Target, the HmuY protein from Bacteroidota: MNYKTKLNVALLFLASLSITACNDDDDKEPVKLTATEVTDLNSESTTKFTLFSFKSNAVVANTDSISTQWDIGFRGTTLILNGGTSGPGQAQGQIVSGIFDELTEAPETGFVSDATAGKAITGSNGWYTYTGTTSVPNHAILPIAGKIIVVKTADGKYAKLEIISYYKGNPSTTTAEFADLATRPLARYFTFRFIYQPDGTRNFEMTNE

Starting design, a 71-residue minibinder: DEDEELEAELKGMTPDEQLDYIDFLTESGTKKEFERAMRVFMEVSDRVDPEKKKEYEEAKKQARKDFKERQ

The site on HmuY combines strand residues, including Y130, H139 and I141, with loops carrying T46, S124, T133, Y166 and R188. The binder meets it mainly through helix 2, flanked by contacts from helices 1 and 4. All structures and binding changes described here come from computed models, not from measurements.

Trial 1 applies Y21->D/Q62->F to the starting design. Binder Y21, in helix 2, rests against target Y130, while Q62, in helix 4, makes no steady contact. The variant ranks far lower, and the model cannot place it with confidence. Trading an aromatic contact for a short, charged side chain is a plausible cause, although the two mutations are not separated.

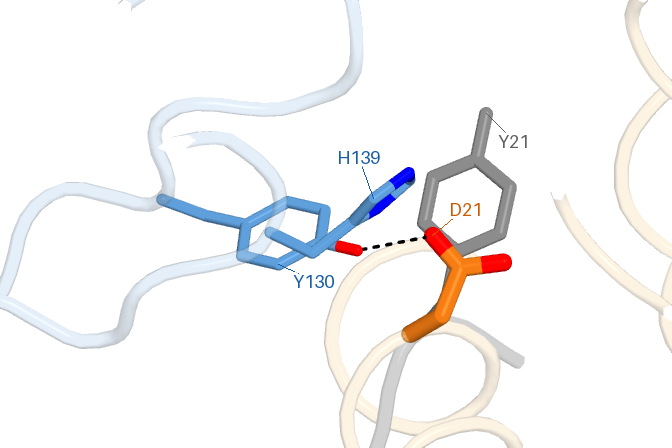
Y21->D near target Y130 and H139, with the old side chain in gray, the new one in orange and target residues in blue. Here and below, any dashes link polar atoms that lie close in one sampled model; only those that persist from model to model count as bonds in the text.

Trial 2 tests D16->E/F24->L, both in helix 2. Binder D16 lies against target R188 and shares a backbone hydrogen bond with it, and F24 packs against target S124 and Y130. Predicted binding is much weaker, with no reliable pose. Leucine may fail to reproduce the flat face of phenylalanine, but the longer acid at position 16 could also contribute.

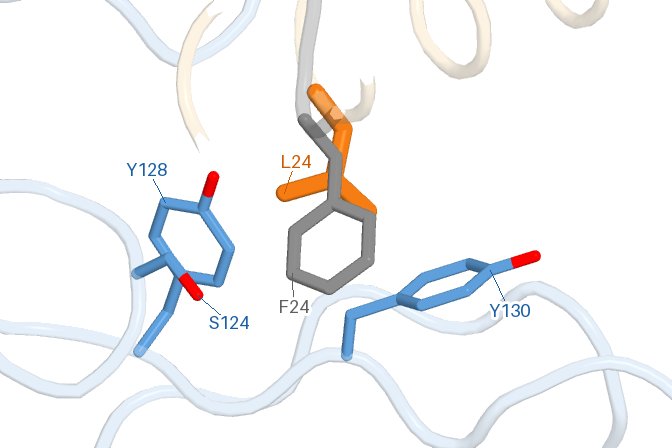
F24->L beside target S124, Y128 and Y130.

Trial 3 makes D16->A alone, removing the carboxylate from the binder residue that meets target R188. The ranking is essentially unchanged, and the starting design remains the current lead. A16 still touches R188, although the backbone hydrogen bond is gone, as is the one between binder E9 and target T133. Neither bond, nor the charge at position 16, appears essential.

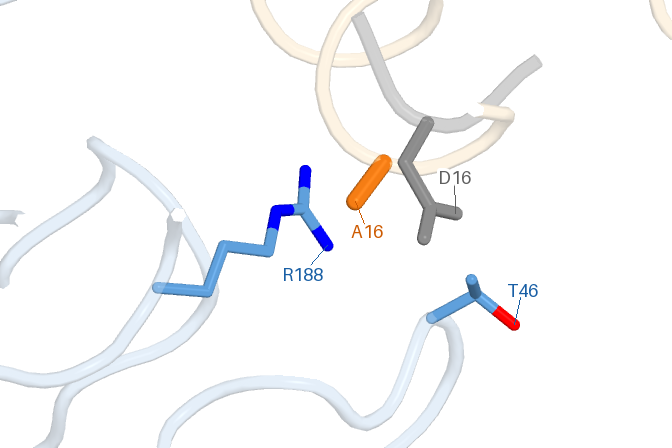
D16->A with target T46 and R188.

Trial 4 introduces Y21->N at the binder's contact with target Y130. This design ranks lower. N21 still touches Y130 and forms a hydrogen bond to it, but binder E9 and S28 lose their hydrogen bonds to target T133 and S124, and binder E69 leaves target T116. A small polar group seems a poor substitute for the broad surface of a ring.

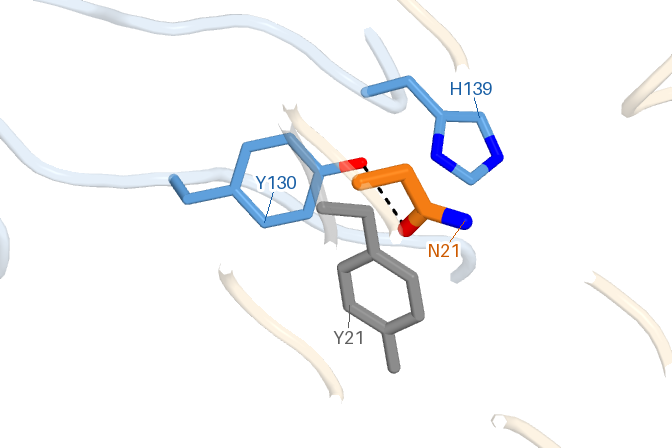
Y21->N next to target Y130 and H139.

Trial 5 examines E9->S in helix 1, where the glutamate hydrogen-bonds to target T133 and packs against T133 and H139. The variant is predicted to bind much more tightly and becomes the current lead. S9 hydrogen-bonds to H139. Binder L6 now reaches target T133 and binder D20 reaches target I141, while binder L19 leaves target T46. The shorter side chain probably lets helix 1 settle closer while still offering histidine a polar partner.

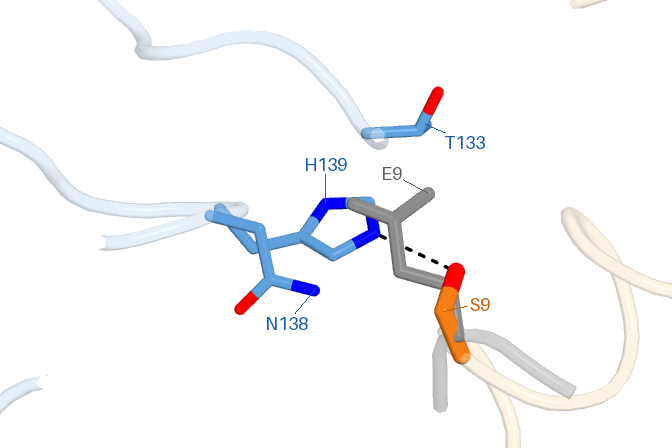
E9->S with target T133, N138 and H139, the old binder laid onto the new pose.

Trial 6 combines D20->L/E69->K. Binder D20, in helix 2, packs against target I141 and Y166, hydrogen-bonds to Y166 and forms a salt bridge with R188. E69, in helix 4, only grazes target T116. The pair ranks far below the current lead and yields no dependable pose. Leucine can make neither of the aspartate's polar interactions, which is the likelier explanation, though the charge reversal at position 69 is not tested alone.

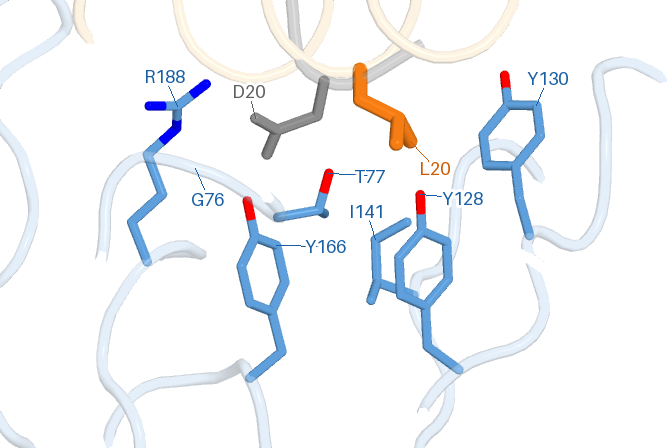
D20->L among target residues including Y130, I141, Y166 and R188.

In trial 7, the mutations are L10->M/E27->V. Binder L10, in helix 1, brushes target H139, and E27, in helix 2, lies against target S124 and hydrogen-bonds to its backbone. The result is a much lower rank and an uncertain placement. Valine cannot supply that hydrogen bond and is less suited to a helix, but an effect of the methionine cannot be excluded.

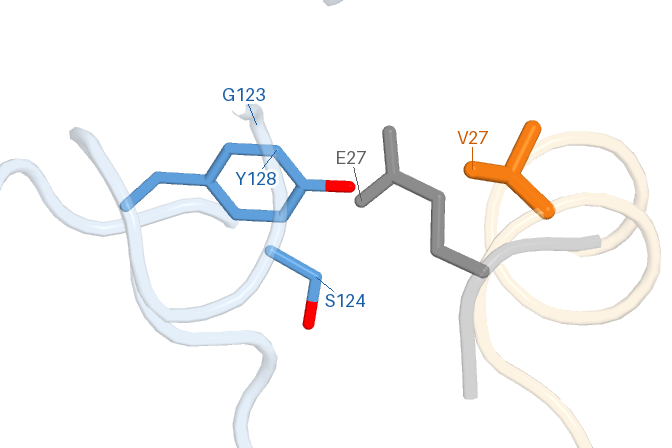
E27->V near target G123, S124 and Y128, the variant laid onto the earlier design's pose.

Trial 8 changes the same contact with target S124 by itself, through E27->L. The design is predicted to bind far more weakly. L27 finds no steady partner and the pose shifts. The salt bridge that binder D16 makes with target R188 in the current lead is lost, along with packing of binder D20 on target I141 and binder E55 on target T47. Since leucine favors helices, the missing polar link to the loop is a better explanation than helix stability.

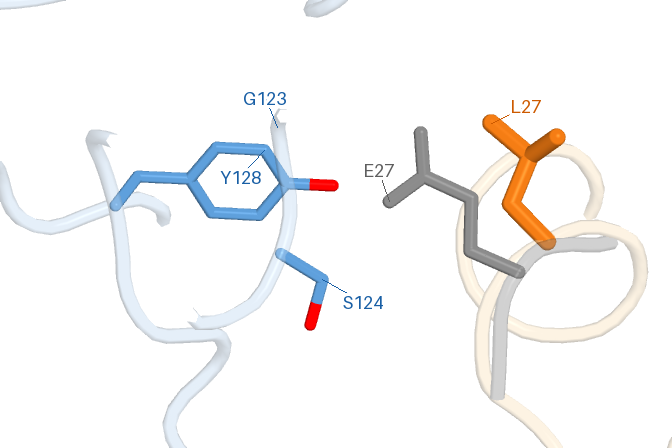
E27->L beside target G123, S124 and Y128.

Trial 9 places Y21->K at the binder position facing target Y130. It ranks far lower. K21 maintains contact with Y130, but binder L6 and D20 lose their packing on target T133 and I141. A flexible, charged chain evidently reaches the target tyrosine, yet it may not seat the helix as well as a rigid ring does.

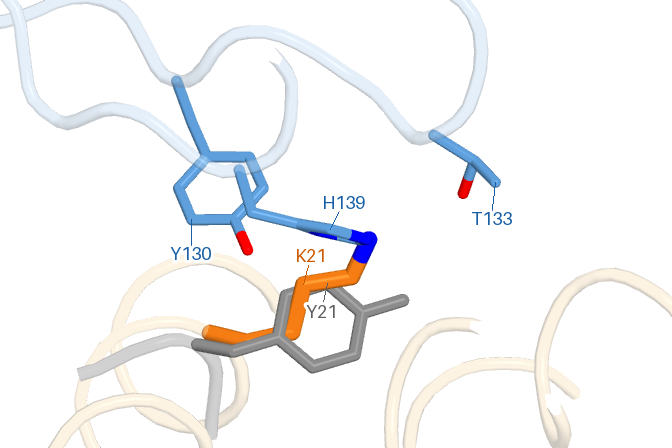
Y21->K with target Y130, T133 and H139.

Trial 10 makes the single mutation D20->Y, replacing the binder acid that engages target I141, Y166 and R188. Predicted binding becomes much weaker, and no trustworthy pose emerges. Tyrosine removes the negative charge and adds considerable bulk, and either could disrupt a site that accommodates a compact carboxylate.

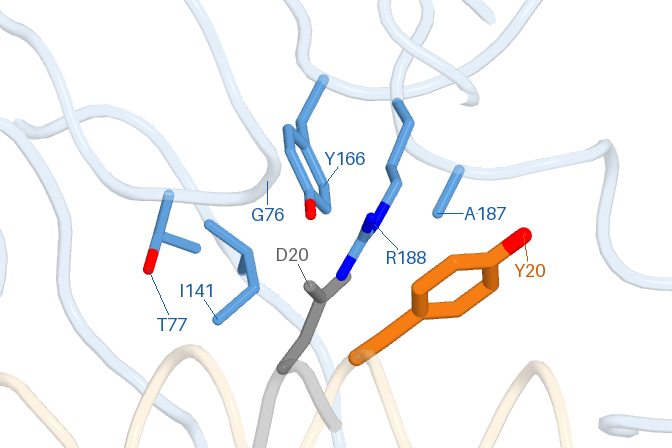
D20->Y among target residues including T77, I141, Y166 and R188.

Trial 11 pairs Y56->N/E69->N in helix 4. Binder Y56 packs against target T46, and E69 has only a marginal contact with target T116. The variant ranks about level with the current lead and is not carried forward. N56 and N69 only skim those same threonines. Neither the ring nor the charge seems to contribute much at these positions.

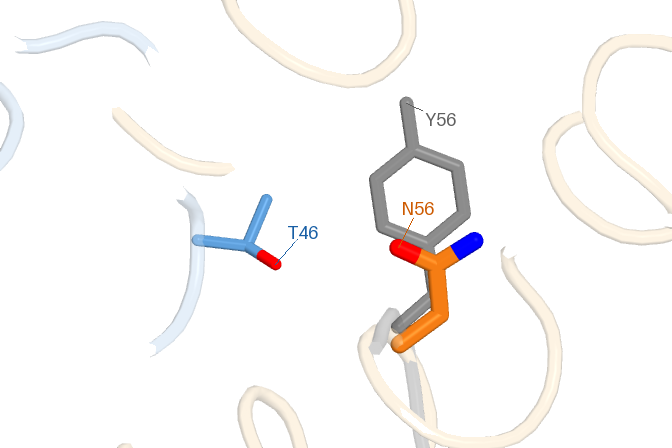
Y56->N next to target T46.

Trial 12 tests D20->S/Q62->Y. Binder D20 contacts target I141, Y166 and R188, whereas Q62 just brushes target R75. This combination is predicted to bind more weakly. S20 retains the packing and the hydrogen bond to Y166 but has no salt bridge. Binder Y62 meets target T47, binder L19 regains target T46, and binder D23 hydrogen-bonds to the backbone of target T77. Meanwhile, binder D16 loses its backbone hydrogen bond to R188 and binder E55 leaves T47. The missing charge at position 20 may outweigh the gains, although Y62 could share responsibility.

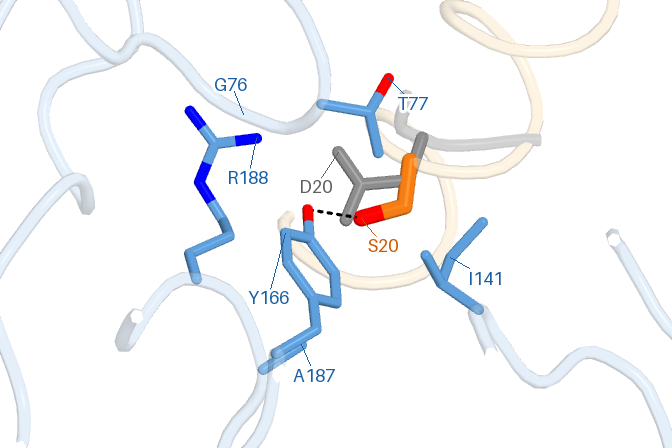
D20->S near target T77, I141, Y166 and R188.

Trial 13 introduces K52->Y in a binder loop, where the lysine makes only slight contact with target T46. The design ranks much lower. Y52 has no steady target contact. Binder D20 gains packing on target T77, while binder L6 and E55 lose target T133 and T47. These contacts do not readily explain so large an effect.

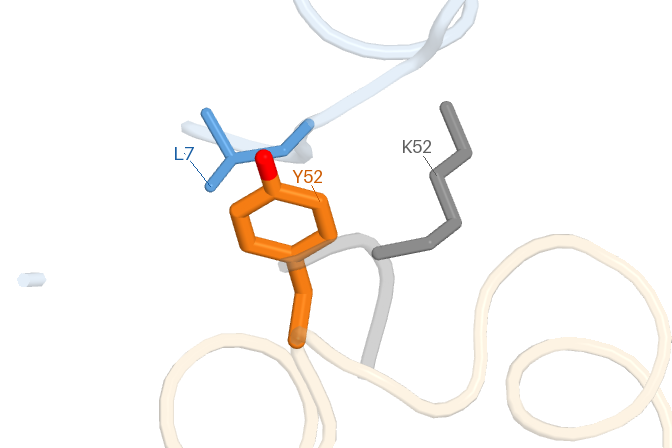
K52->Y with target L7, the old binder laid onto the new pose.

Trial 14 applies G12->K/D16->Y. Binder G12, in helix 1, scarcely reaches target L181, and D16 engages target R188 through packing, a backbone hydrogen bond and a salt bridge. The variant ranks higher and becomes the current lead, retaining S9. K12 packs against L181, and Y16 spans target E44, T46 and R188. Binder E55 moves from target T47 to T46, packing against it and hydrogen-bonding to its side chain and backbone. The added surface from the lysine's aliphatic stem and the tyrosine ring probably more than offsets the lost polar bonds, but neither mutation can be credited individually.

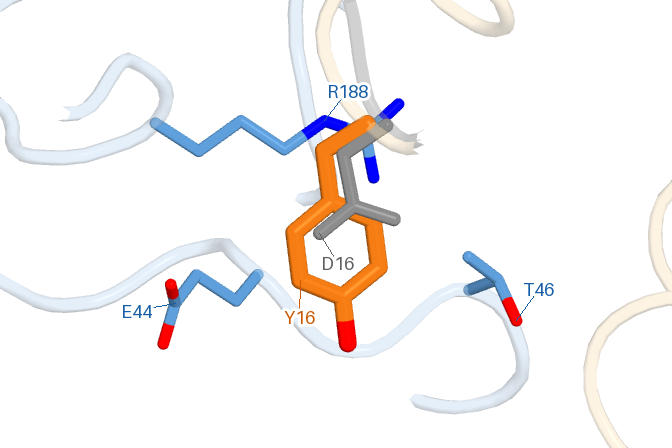
D16->Y with target E44, T46 and R188.

Trial 15 makes D20->E/F24->I in helix 2. Binder D20 bridges target Y166 and R188 beside I141, and F24 rests on target S124 and Y130. The pair is predicted to bind much more weakly, and the model finds no convincing pose. Charge and hydrophobic character are both conserved, which suggests that shape matters: glutamate may be too long, isoleucine may cover the surface poorly, or both.

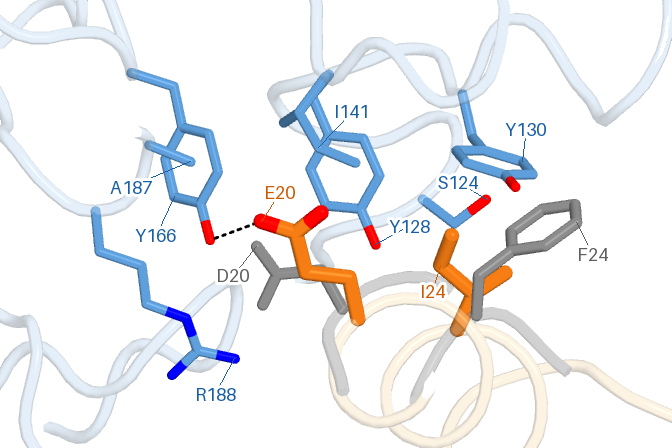
D20->E/F24->I among target residues including S124, Y130, Y166 and R188.

Trial 16 tests E17->I/D20->K, also in helix 2. Binder E17 lightly touches target Y167, R184, P185 and A187, while D20 holds its contacts with target I141, Y166 and R188. The variant ranks far lower and cannot be positioned reliably. Lysine at position 20 would bring a positive charge toward R188, making repulsion a likely factor, though the loss of E17 may add to it.

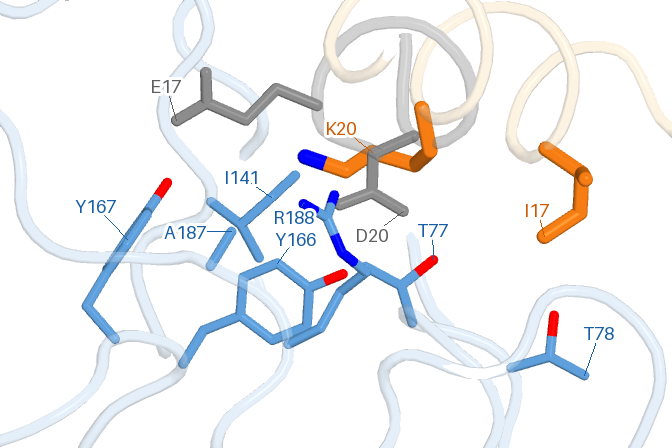
E17->I/D20->K near target I141, Y166, Y167, A187 and R188.

Trial 17 combines Y21->I/F24->Y. Both original binder rings pack against target Y130, and F24 also meets target S124. Predicted binding is far weaker than for the current lead. Both new residues keep these contacts, with I21 adding target H139 and Y24 adding target Y128. Binder L19 and E55 gain packing on target T46 and T47, and binder D23 forms a salt bridge with target R188. However, binder K12 leaves target L181, binder D20 leaves target I141, and E55 loses its hydrogen bond to the T46 backbone. The altered pair may seat helix 2 less well despite touching more residues, an effect that cannot be assigned to either mutation.

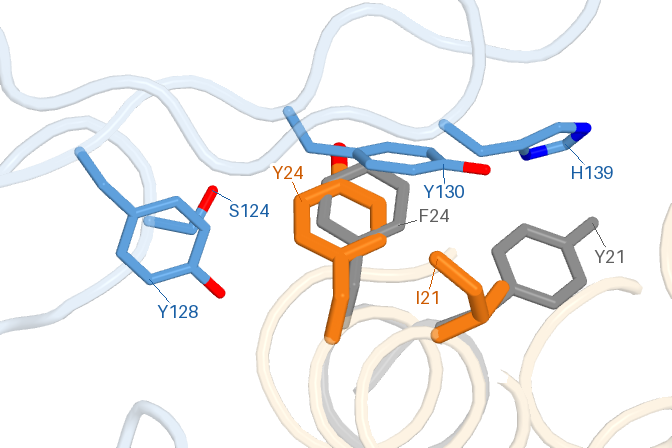
Y21->I/F24->Y with target S124, Y128, Y130 and H139.

The best design overall is that of trial 14, carrying E9->S/G12->K/D16->Y. It ranks far above the starting design, and its interface is predicted with confidence.

Final sequence: DEDEELEASLKKMTPYEQLDYIDFLTESGTKKEFERAMRVFMEVSDRVDPEKKKEYEEAKKQARKDFKERQ

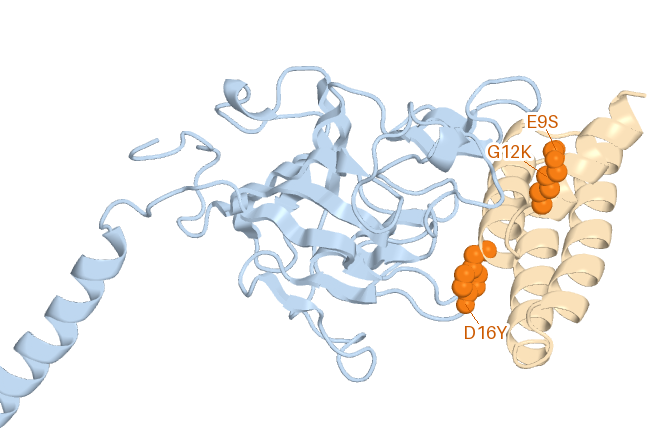
The whole final complex, with the target in pale blue, the binder in pale orange and side chains that differ from the start as orange spheres.

For this site, the predictions favor an interface centered on helix 2. Binder position 20 suits aspartate, which packs against target I141, hydrogen-bonds to Y166 and pairs with R188. Every variant replacing it ranks lower, although only tyrosine is tested alone. Target Y130 appears to prefer the aromatic pair Y21 and F24 on the binder. The evidence is direct for position 21, while position 24 is changed only alongside other mutations.

Around this center, the models favor a small polar residue at binder position 9, with serine bonding to target H139 and apparently making room for binder L6 against target T133. Larger side chains, K12 against target L181 and Y16 across target E44, T46 and R188, are favored together. Binder D23 and E55 add hydrogen bonds to target T77 and T46 in the final model, though neither is mutated, and binder positions 56 and 69 tolerate asparagine.

The predictions argue against bulk or loss of negative charge at binder position 20, non-aromatic residues at 21 and 24, and tyrosine at 52. They also disfavor aliphatic replacements for binder E27, even though it is not among the final model's main contacts. Additional contacts seem to help only when the fit around target Y130, Y166 and R188 is preserved.